Designing a minibinder against quinol monooxygenase YgiN

Our target is the quinol monooxygenase YgiN from Armatimonas.

Target sequence: MVIIEVTSTVHPDKRDAALEAMHVMGVETRKEPGCLHYRFYQDIDDPNTFFVYERWTDGAALDAHMKTPHMDAFRQVVPQAVVGQPIFARYDLEDK

Starting binder: MSEEVRRVLREVLPLWREAIELLREGSGDLERAIRRFRREVNRRVRRMLSPSEQDEVNAFGVLALMDLYGFRPDGAEELLREYEEKVR

Here is the predicted structure of the unmutated complex.
């Protein structure tokens, strides 16, 4: 199982576009066979800060996700909206 | 792209290439290389760039980190070559 966590803050004036891209990404990603969990969460104390929590069956599932058309669309929008550098974490876990 | 942005990218792209090489090798040093890349991007962006120039460099950094944490050396290499052309 692979877990991905990303915390990012977006520019306030680009937040609506980022939210739409995040919504579409979530809807499409949850249809992927190897996706166990994929959701964006908004910080209750800062409406411009978002957390995405992802669980994948294995590294192959994550690799397939990275090649999808909805990932390509997301990459055209969300990096432009982010303030600074996001905080990434990846955990590769055994099934036991 | 401003000359200031080109200068910053010329300085950090070699660090990105090093991280790609470590990723291809499956090296245990990859996480340290990612932290160095993040630190050197942040340091340069904060020193000398306007807000819009900072956004331009940071957008590259976001794409770069997505490819590294996705363990995609070929995609990361394609992004690197694109930016190397832009900063010649």
């Amino acid at each position: 199982m692979v877990i991905i966590e990303v915390t990012s803050t977006v520019h306030p004036d680009k937040r609506d576009a980022a939210l739409e891209a995040m919504h579409v990404m979530g809807v499409e990603t949850r249809k992927e066979p190897g996706c166990l969990h994929y959701r964006f969460y908004q910080d209750i104390d800062d409406p411009n800060t978002f957390f995405v929590y992802e669980r994948w069956t294995d590294g192959a599932a994550l690799d397939a996700h990275m090649k999808t058309p909805h990932m390509d669309a997301f990459r055209q929008v969300v990096p432009q909206a982010v303030v600074g550098q996001p905080i990434f974490a990846r955990y590769d876990l055994e099934d036991k | 792209m401003s000359e200031e942005v080109r200068r910053v990218l010329r300085e950090v792209l070699p660090l990105w290439r090093e991280a790609i090489e470590l990723l291809r090798e499956g090296s245990g040093d990859l996480e340290r290389a990612i932290r160095r890349f993040r630190r050197e991007v942040n340091r340069r962006v904060r020193r000398m760039l306007s807000p819009s120039e900072q956004d331009e460099v940071n957008a590259f950094g976001v794409l770069a980190l997505m490819d590294l944490y996705g363990f995609r050396p070929d995609g990361a290499e394609e992004l690197l070559r694109e930016y190397e052309e832009k900063v010649r």

All structures and effects described here are computed, not measured by experiment.

We begin with N58Y+Y69S, both in the binder's third helix. N58 touches the target's G84 and hydrogen bonds to Q85, while Y69 lies against target F88 and makes a backbone hydrogen bond to R90. Predicted affinity decreases sharply, so the starting design remains our incumbent, the best so far. The model cannot place this variant reliably. Losing the aromatic ring at 69 or the amide at 58 could each be responsible.

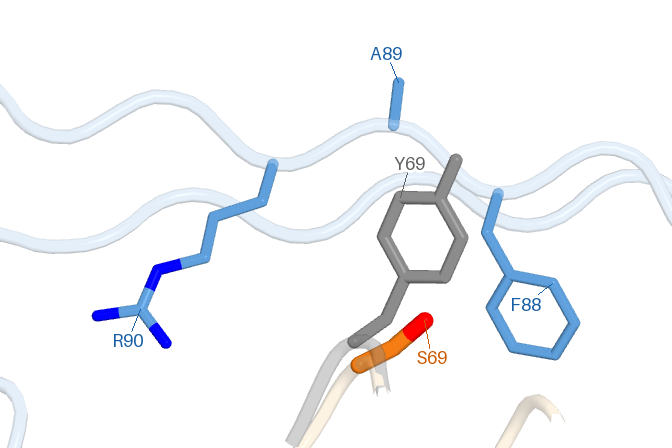
Y69S near target F88, A89 and R90, with the old side chain in gray, the new in orange and target residues in blue. Dashes in these pictures mark polar contacts in a single prediction; only those that persist from model to model count as bonds in the text.

Round two is L63Q+Y69F. L63, in the same helix, rests on the target's R75 and P79, and Y69 on F88. By the model, this variant is far less likely to bind, and its position is again uncertain. Glutamine may suit that nonpolar contact poorly, or the tyrosine hydroxyl may matter; the pair cannot tell us which.

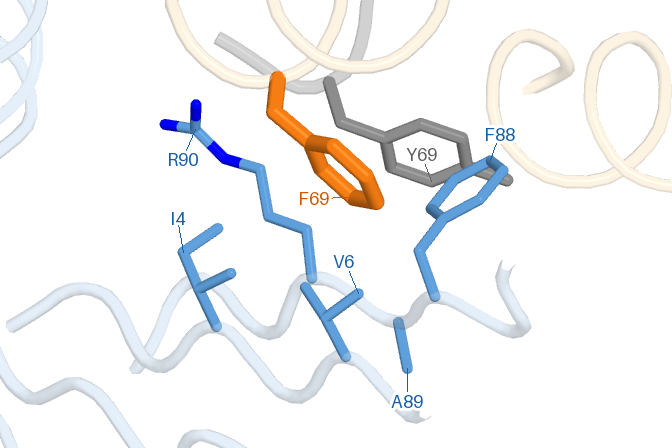
Y69F with target I4, V6, F88, A89 and R90.

Round three, L63A+F71Y, shortens that same leucine and adds a hydroxyl to F71, a loop residue lying against target R90. The pair is predicted to destabilize the complex greatly, and no dependable arrangement emerges. Since this round and the previous one both remove L63, its cover over R75 and P79 plausibly matters, though neither isolates it.

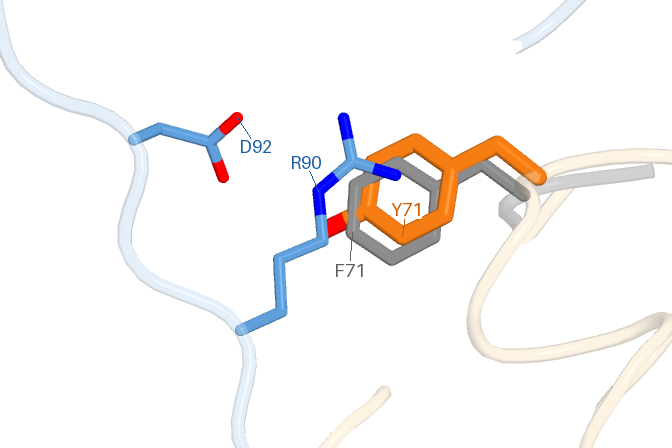
F71Y beside target R90 and D92.

In round four, R72D reverses the charge of a loop residue touching the target's M66. Predicted affinity is essentially unchanged, and the incumbent stays. The aspartate sits near the like charge of target D63, while elsewhere Y69 reaches target A89 and binder M66 leaves target R75. Apparently the arginine contributes little at this stage.

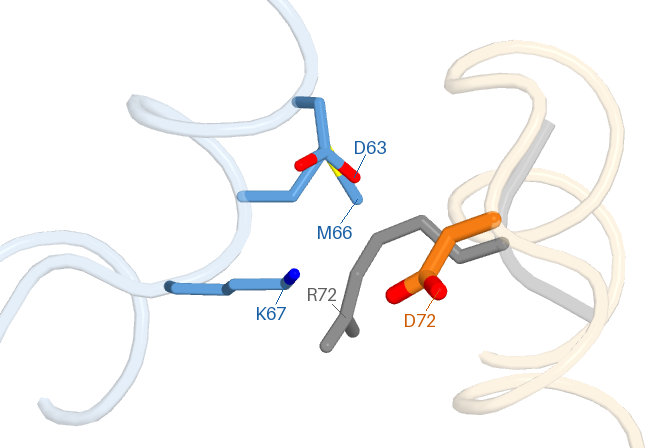
R72D with target D63, M66 and K67.

Round five is V62A, in the third helix, where valine contacts the target's P79, V82 and P86. Predicted affinity increases, and this becomes the incumbent. Alanine keeps both prolines and gives up V82. Binder M66 loses target R75, but binder V41 now meets target Q85, and Y69 extends over A89 and R90. The smaller side chain may let the helix settle more comfortably against the target.

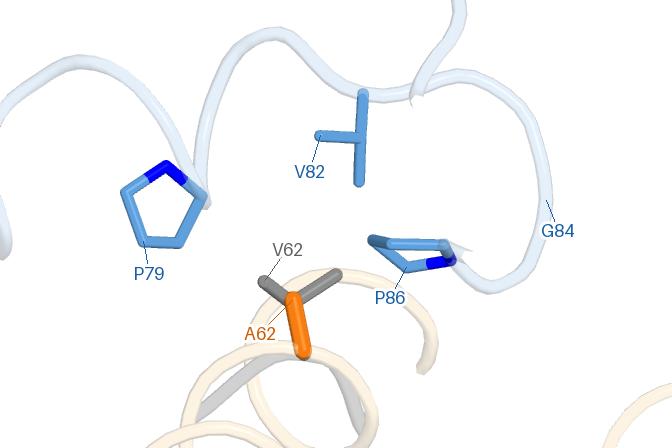
V62A among target P79, V82, G84 and P86.

Round six tries Y69I alone. The tyrosine now spans F88, A89 and R90 on a target strand. The change is predicted to destabilize the complex severely. Isoleucine keeps F88, R90 and the backbone hydrogen bond, but misses A89. Being hydrophobic is evidently not enough, and tyrosine's long, flat shape probably fits this strand better.

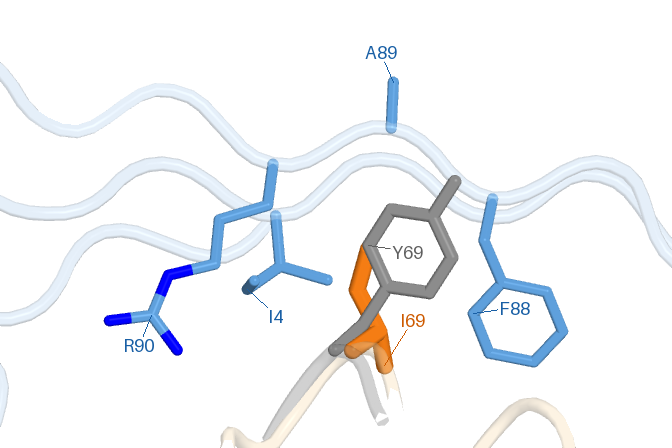
Y69I with target I4, F88, A89 and R90.

Round seven brings N58F+A59E. N58 touches target G84 and hydrogen bonds to Q85, and its neighbor A59 touches Q80. The model finds this design less likely to bind. Phenylalanine lies on G84 and Q85 without the hydrogen bond, glutamate reaches P79 and Q80, and binder D55 loses a salt bridge to target K14. The missing polar bonds or the added bulk could explain it.

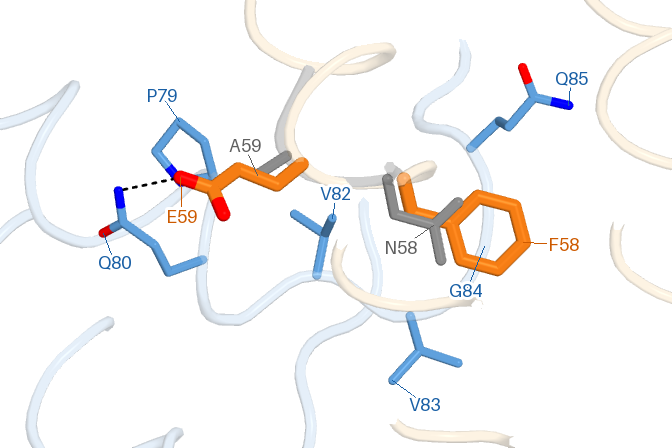
N58F+A59E along target P79, Q80 and V82 through Q85.

For round eight we have Y69N+F71V. Y69 covers target F88 through R90, and F71, in this incumbent, rests on the target's M66 and K67. We see a large decrease in predicted affinity. Asparagine keeps F88 and the backbone bond but no longer packs against A89 or R90, and valine shifts to R90. With both rings gone, the binder probably covers too little of this surface.

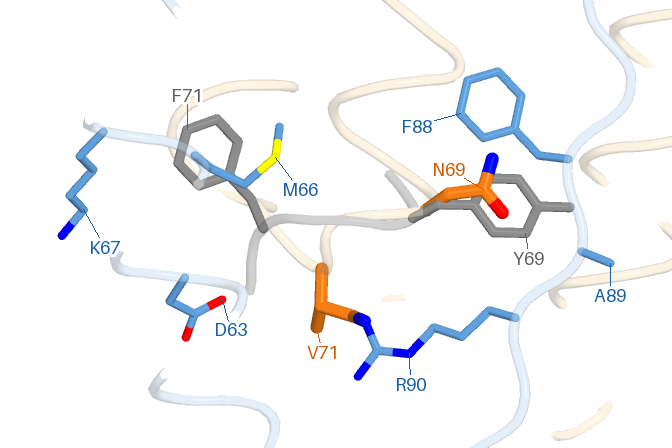
Y69N+F71V with target D63, M66, K67, F88, A89 and R90.

Round nine combines V41Y, at a second-helix position touching target Q85, with A59G, at the alanine touching Q80. Binding becomes much less likely, by the model, which offers no trustworthy placement. Tyrosine could crowd Q85, and glycine could loosen the third helix, but we cannot separate the two.

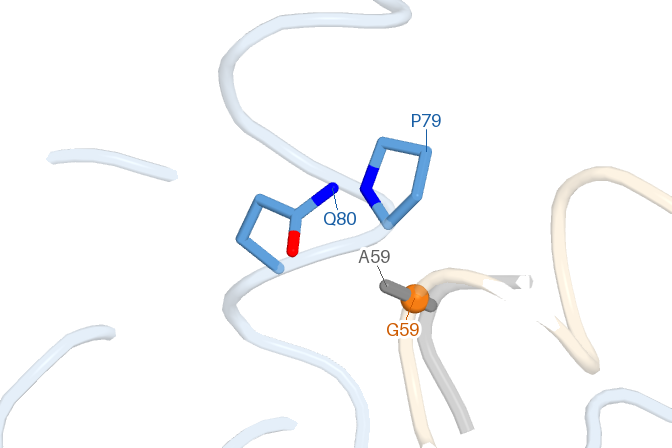
A59G next to target P79 and Q80.

Round ten, A59L, replaces only that alanine beside target Q80. Predicted affinity decreases steeply. Leucine touches both P79 and Q80, binder M66 regains target R75, and Y69 adds a hydrogen bond to the F88 backbone. Those gains do not explain the result. My inference is that there is little room here, and leucine strains the fit.

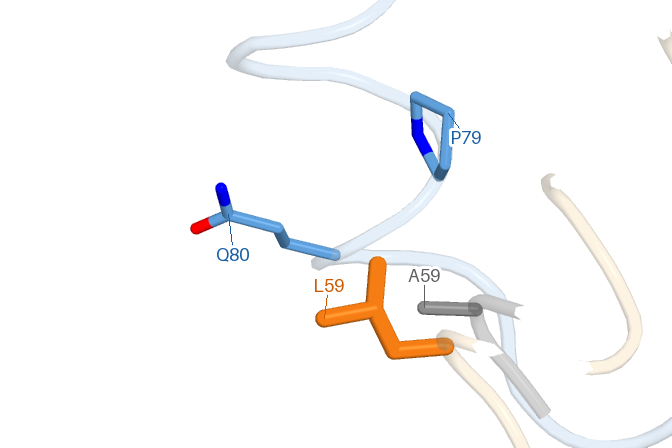
A59L against target P79 and Q80.

Round eleven is N58T+L65V, replacing the asparagine bonded to target Q85 and the third-helix leucine lying on F88. Strong destabilization of the complex is predicted, with no reliable picture of the contacts. Both replacements branch close to the backbone, which helices tolerate less well, and they may also fall short of their partners.

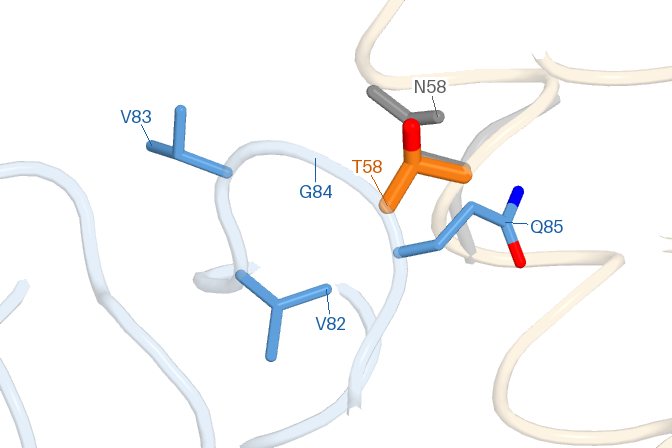
N58T near target V82, V83, G84 and Q85.

In round twelve we make N42D+F71R. N42, in the second helix, only grazes target Q85, and F71 lies on the target's M66 and K67. Together they are predicted to stabilize the complex, and both enter the incumbent. D42 remains marginal, while R71 lies along target R90 despite their shared charge. Binder M66 recovers target R75, and D55 loses its salt bridge to K14. Arginines can stack through their flat tips, but these contacts give no clear explanation, and neither change can take the credit alone.

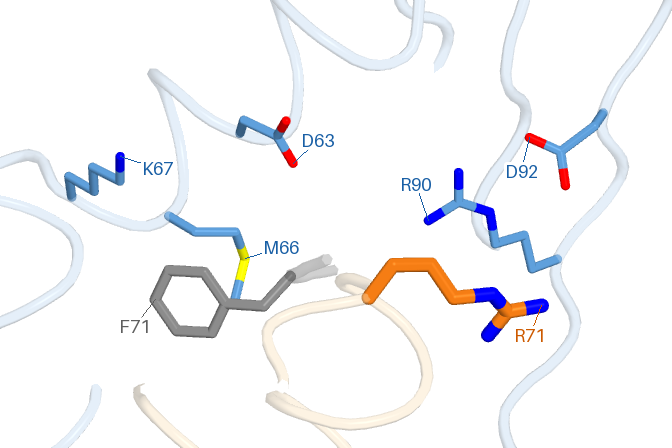
F71R with target D63, M66, K67, R90 and D92.

Round thirteen returns to the alanine touching target Q80, with A59V. Predicted affinity decreases. Valine touches the same residue and gains nothing new. Taken with leucine, this suggests a spot that prefers a small side chain.

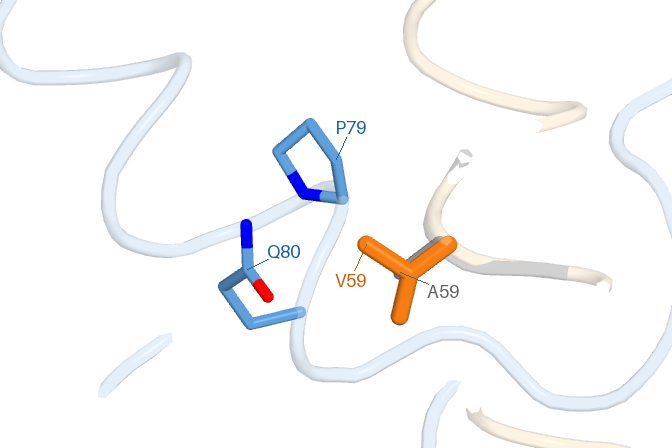
A59V beside target P79 and Q80.

Round fourteen pairs A59L, at the Q80 contact, with L63D, at the leucine on target R75 and P79. The design is far less likely to bind, by the model, and cannot be positioned with confidence. Aspartate might in principle pair with R75, but we see no rescue. A59L was costly by itself, so the aspartate's share is unknown.

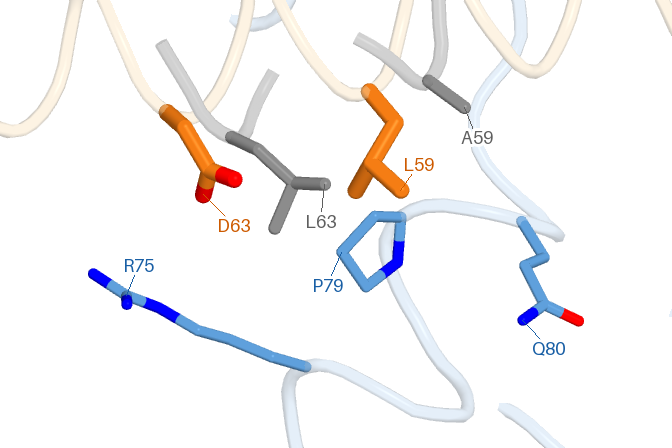
A59L+L63D with target R75, P79 and Q80.

Round fifteen is D42N+L65K. D42 skims target Q85, and L65 packs against F88. Predicted affinity decreases by a wide margin. N42 remains peripheral. Lysine still touches F88 and hydrogen bonds to Q85 and the P86 backbone, while binder R38 loses its own bond to that backbone. The lysine may compete with R38 and bring charge into a nonpolar contact, though undoing N42D could also contribute.

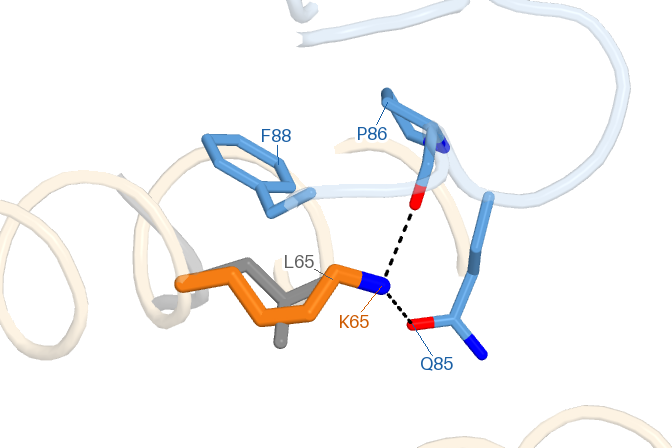
L65K with target Q85, P86 and F88.

Round sixteen tests W16F+G70A. W16, in the first helix, has no consistent target contact, and G70, at the end of the third, brushes the target's L62, D63, M66 and R90. By the model, binding is more likely, and we carry both changes forward. F16 stays off the interface, while A70 packs against target L62 and M66. Binder R72 gains a salt bridge to target D63, and R38 a hydrogen bond to the Q85 backbone. The new methyl group plausibly fills a gap and steadies the helix, although W16F may help through the fold.

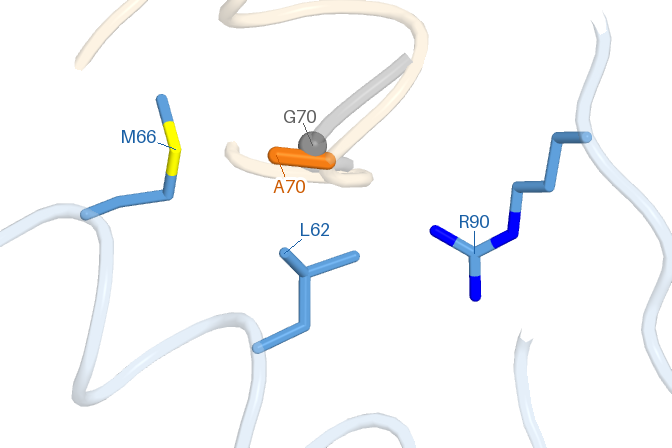
G70A with target L62, M66 and R90.

Round seventeen is D55P+E82K. D55, early in the third helix, touches and hydrogen bonds to target H11, while E82, in the fourth, makes no lasting contact. Predicted affinity increases, and this is the new incumbent. P55 only grazes target K14 and Q80, and K82 stays clear. N58 gains a hydrogen bond to target Q85, but binder M66 and D67 lose their contact and salt bridge with target R75. The contacts leave the improvement unexplained. Proline may firm up the start of the helix, or the more positive overall charge may help.

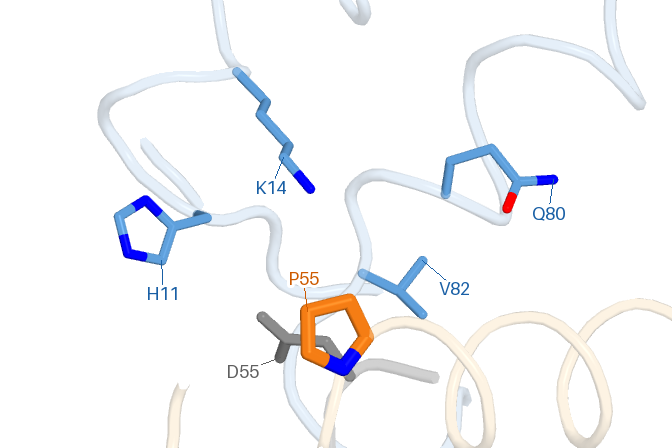
D55P with target H11, K14, Q80 and V82.

That incumbent is our best design overall, carrying W16F+N42D+D55P+V62A+G70A+F71R+E82K. Its predicted affinity is far higher than at the start, and its interface is modelled with confidence.

Final binder: MSEEVRRVLREVLPLFREAIELLREGSGDLERAIRRFRREVDRRVRRMLSPSEQPEVNAFGALALMDLYARRPDGAEELLRKYEEKVR

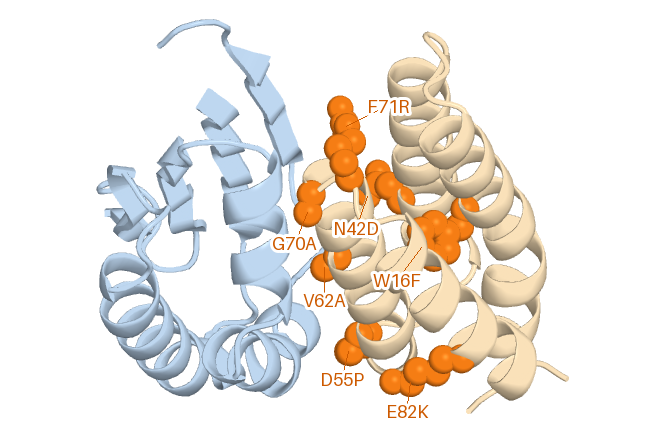
The whole final complex, with the target pale blue, the binder pale orange and side chains that differ from the start as orange spheres.

So what does this target want? The predictions favor an interface carried by the binder's third helix, with small side chains where it runs close to the target: A59 at P79 and Q80, A62 at P79 and P86, and, from a paired change, A70 at L62 and M66. They favor larger nonpolar residues between these: L63 on R75 and P79, L65 on F88, and the binder's M66, never varied, among the target's M66, M71, F74 and F88. Position 69 is best served by tyrosine, spanning target F88 through R90.

Around that core, the favored design keeps binder N58 bonded to target Q85, and R38 bonded to the backbone of Q85 and P86. The loop accepts arginine at 71, and R72 pairs with target D63, although reversing its charge earlier made little difference.

The clearest things to avoid, by these predictions, are extra bulk at 59 and isoleucine in place of Y69. Every replacement of N58, L63 or L65 also fares worse, though always alongside another change. And added contacts alone are a poor guide: on this surface, the model can prefer a smaller side chain that touches less.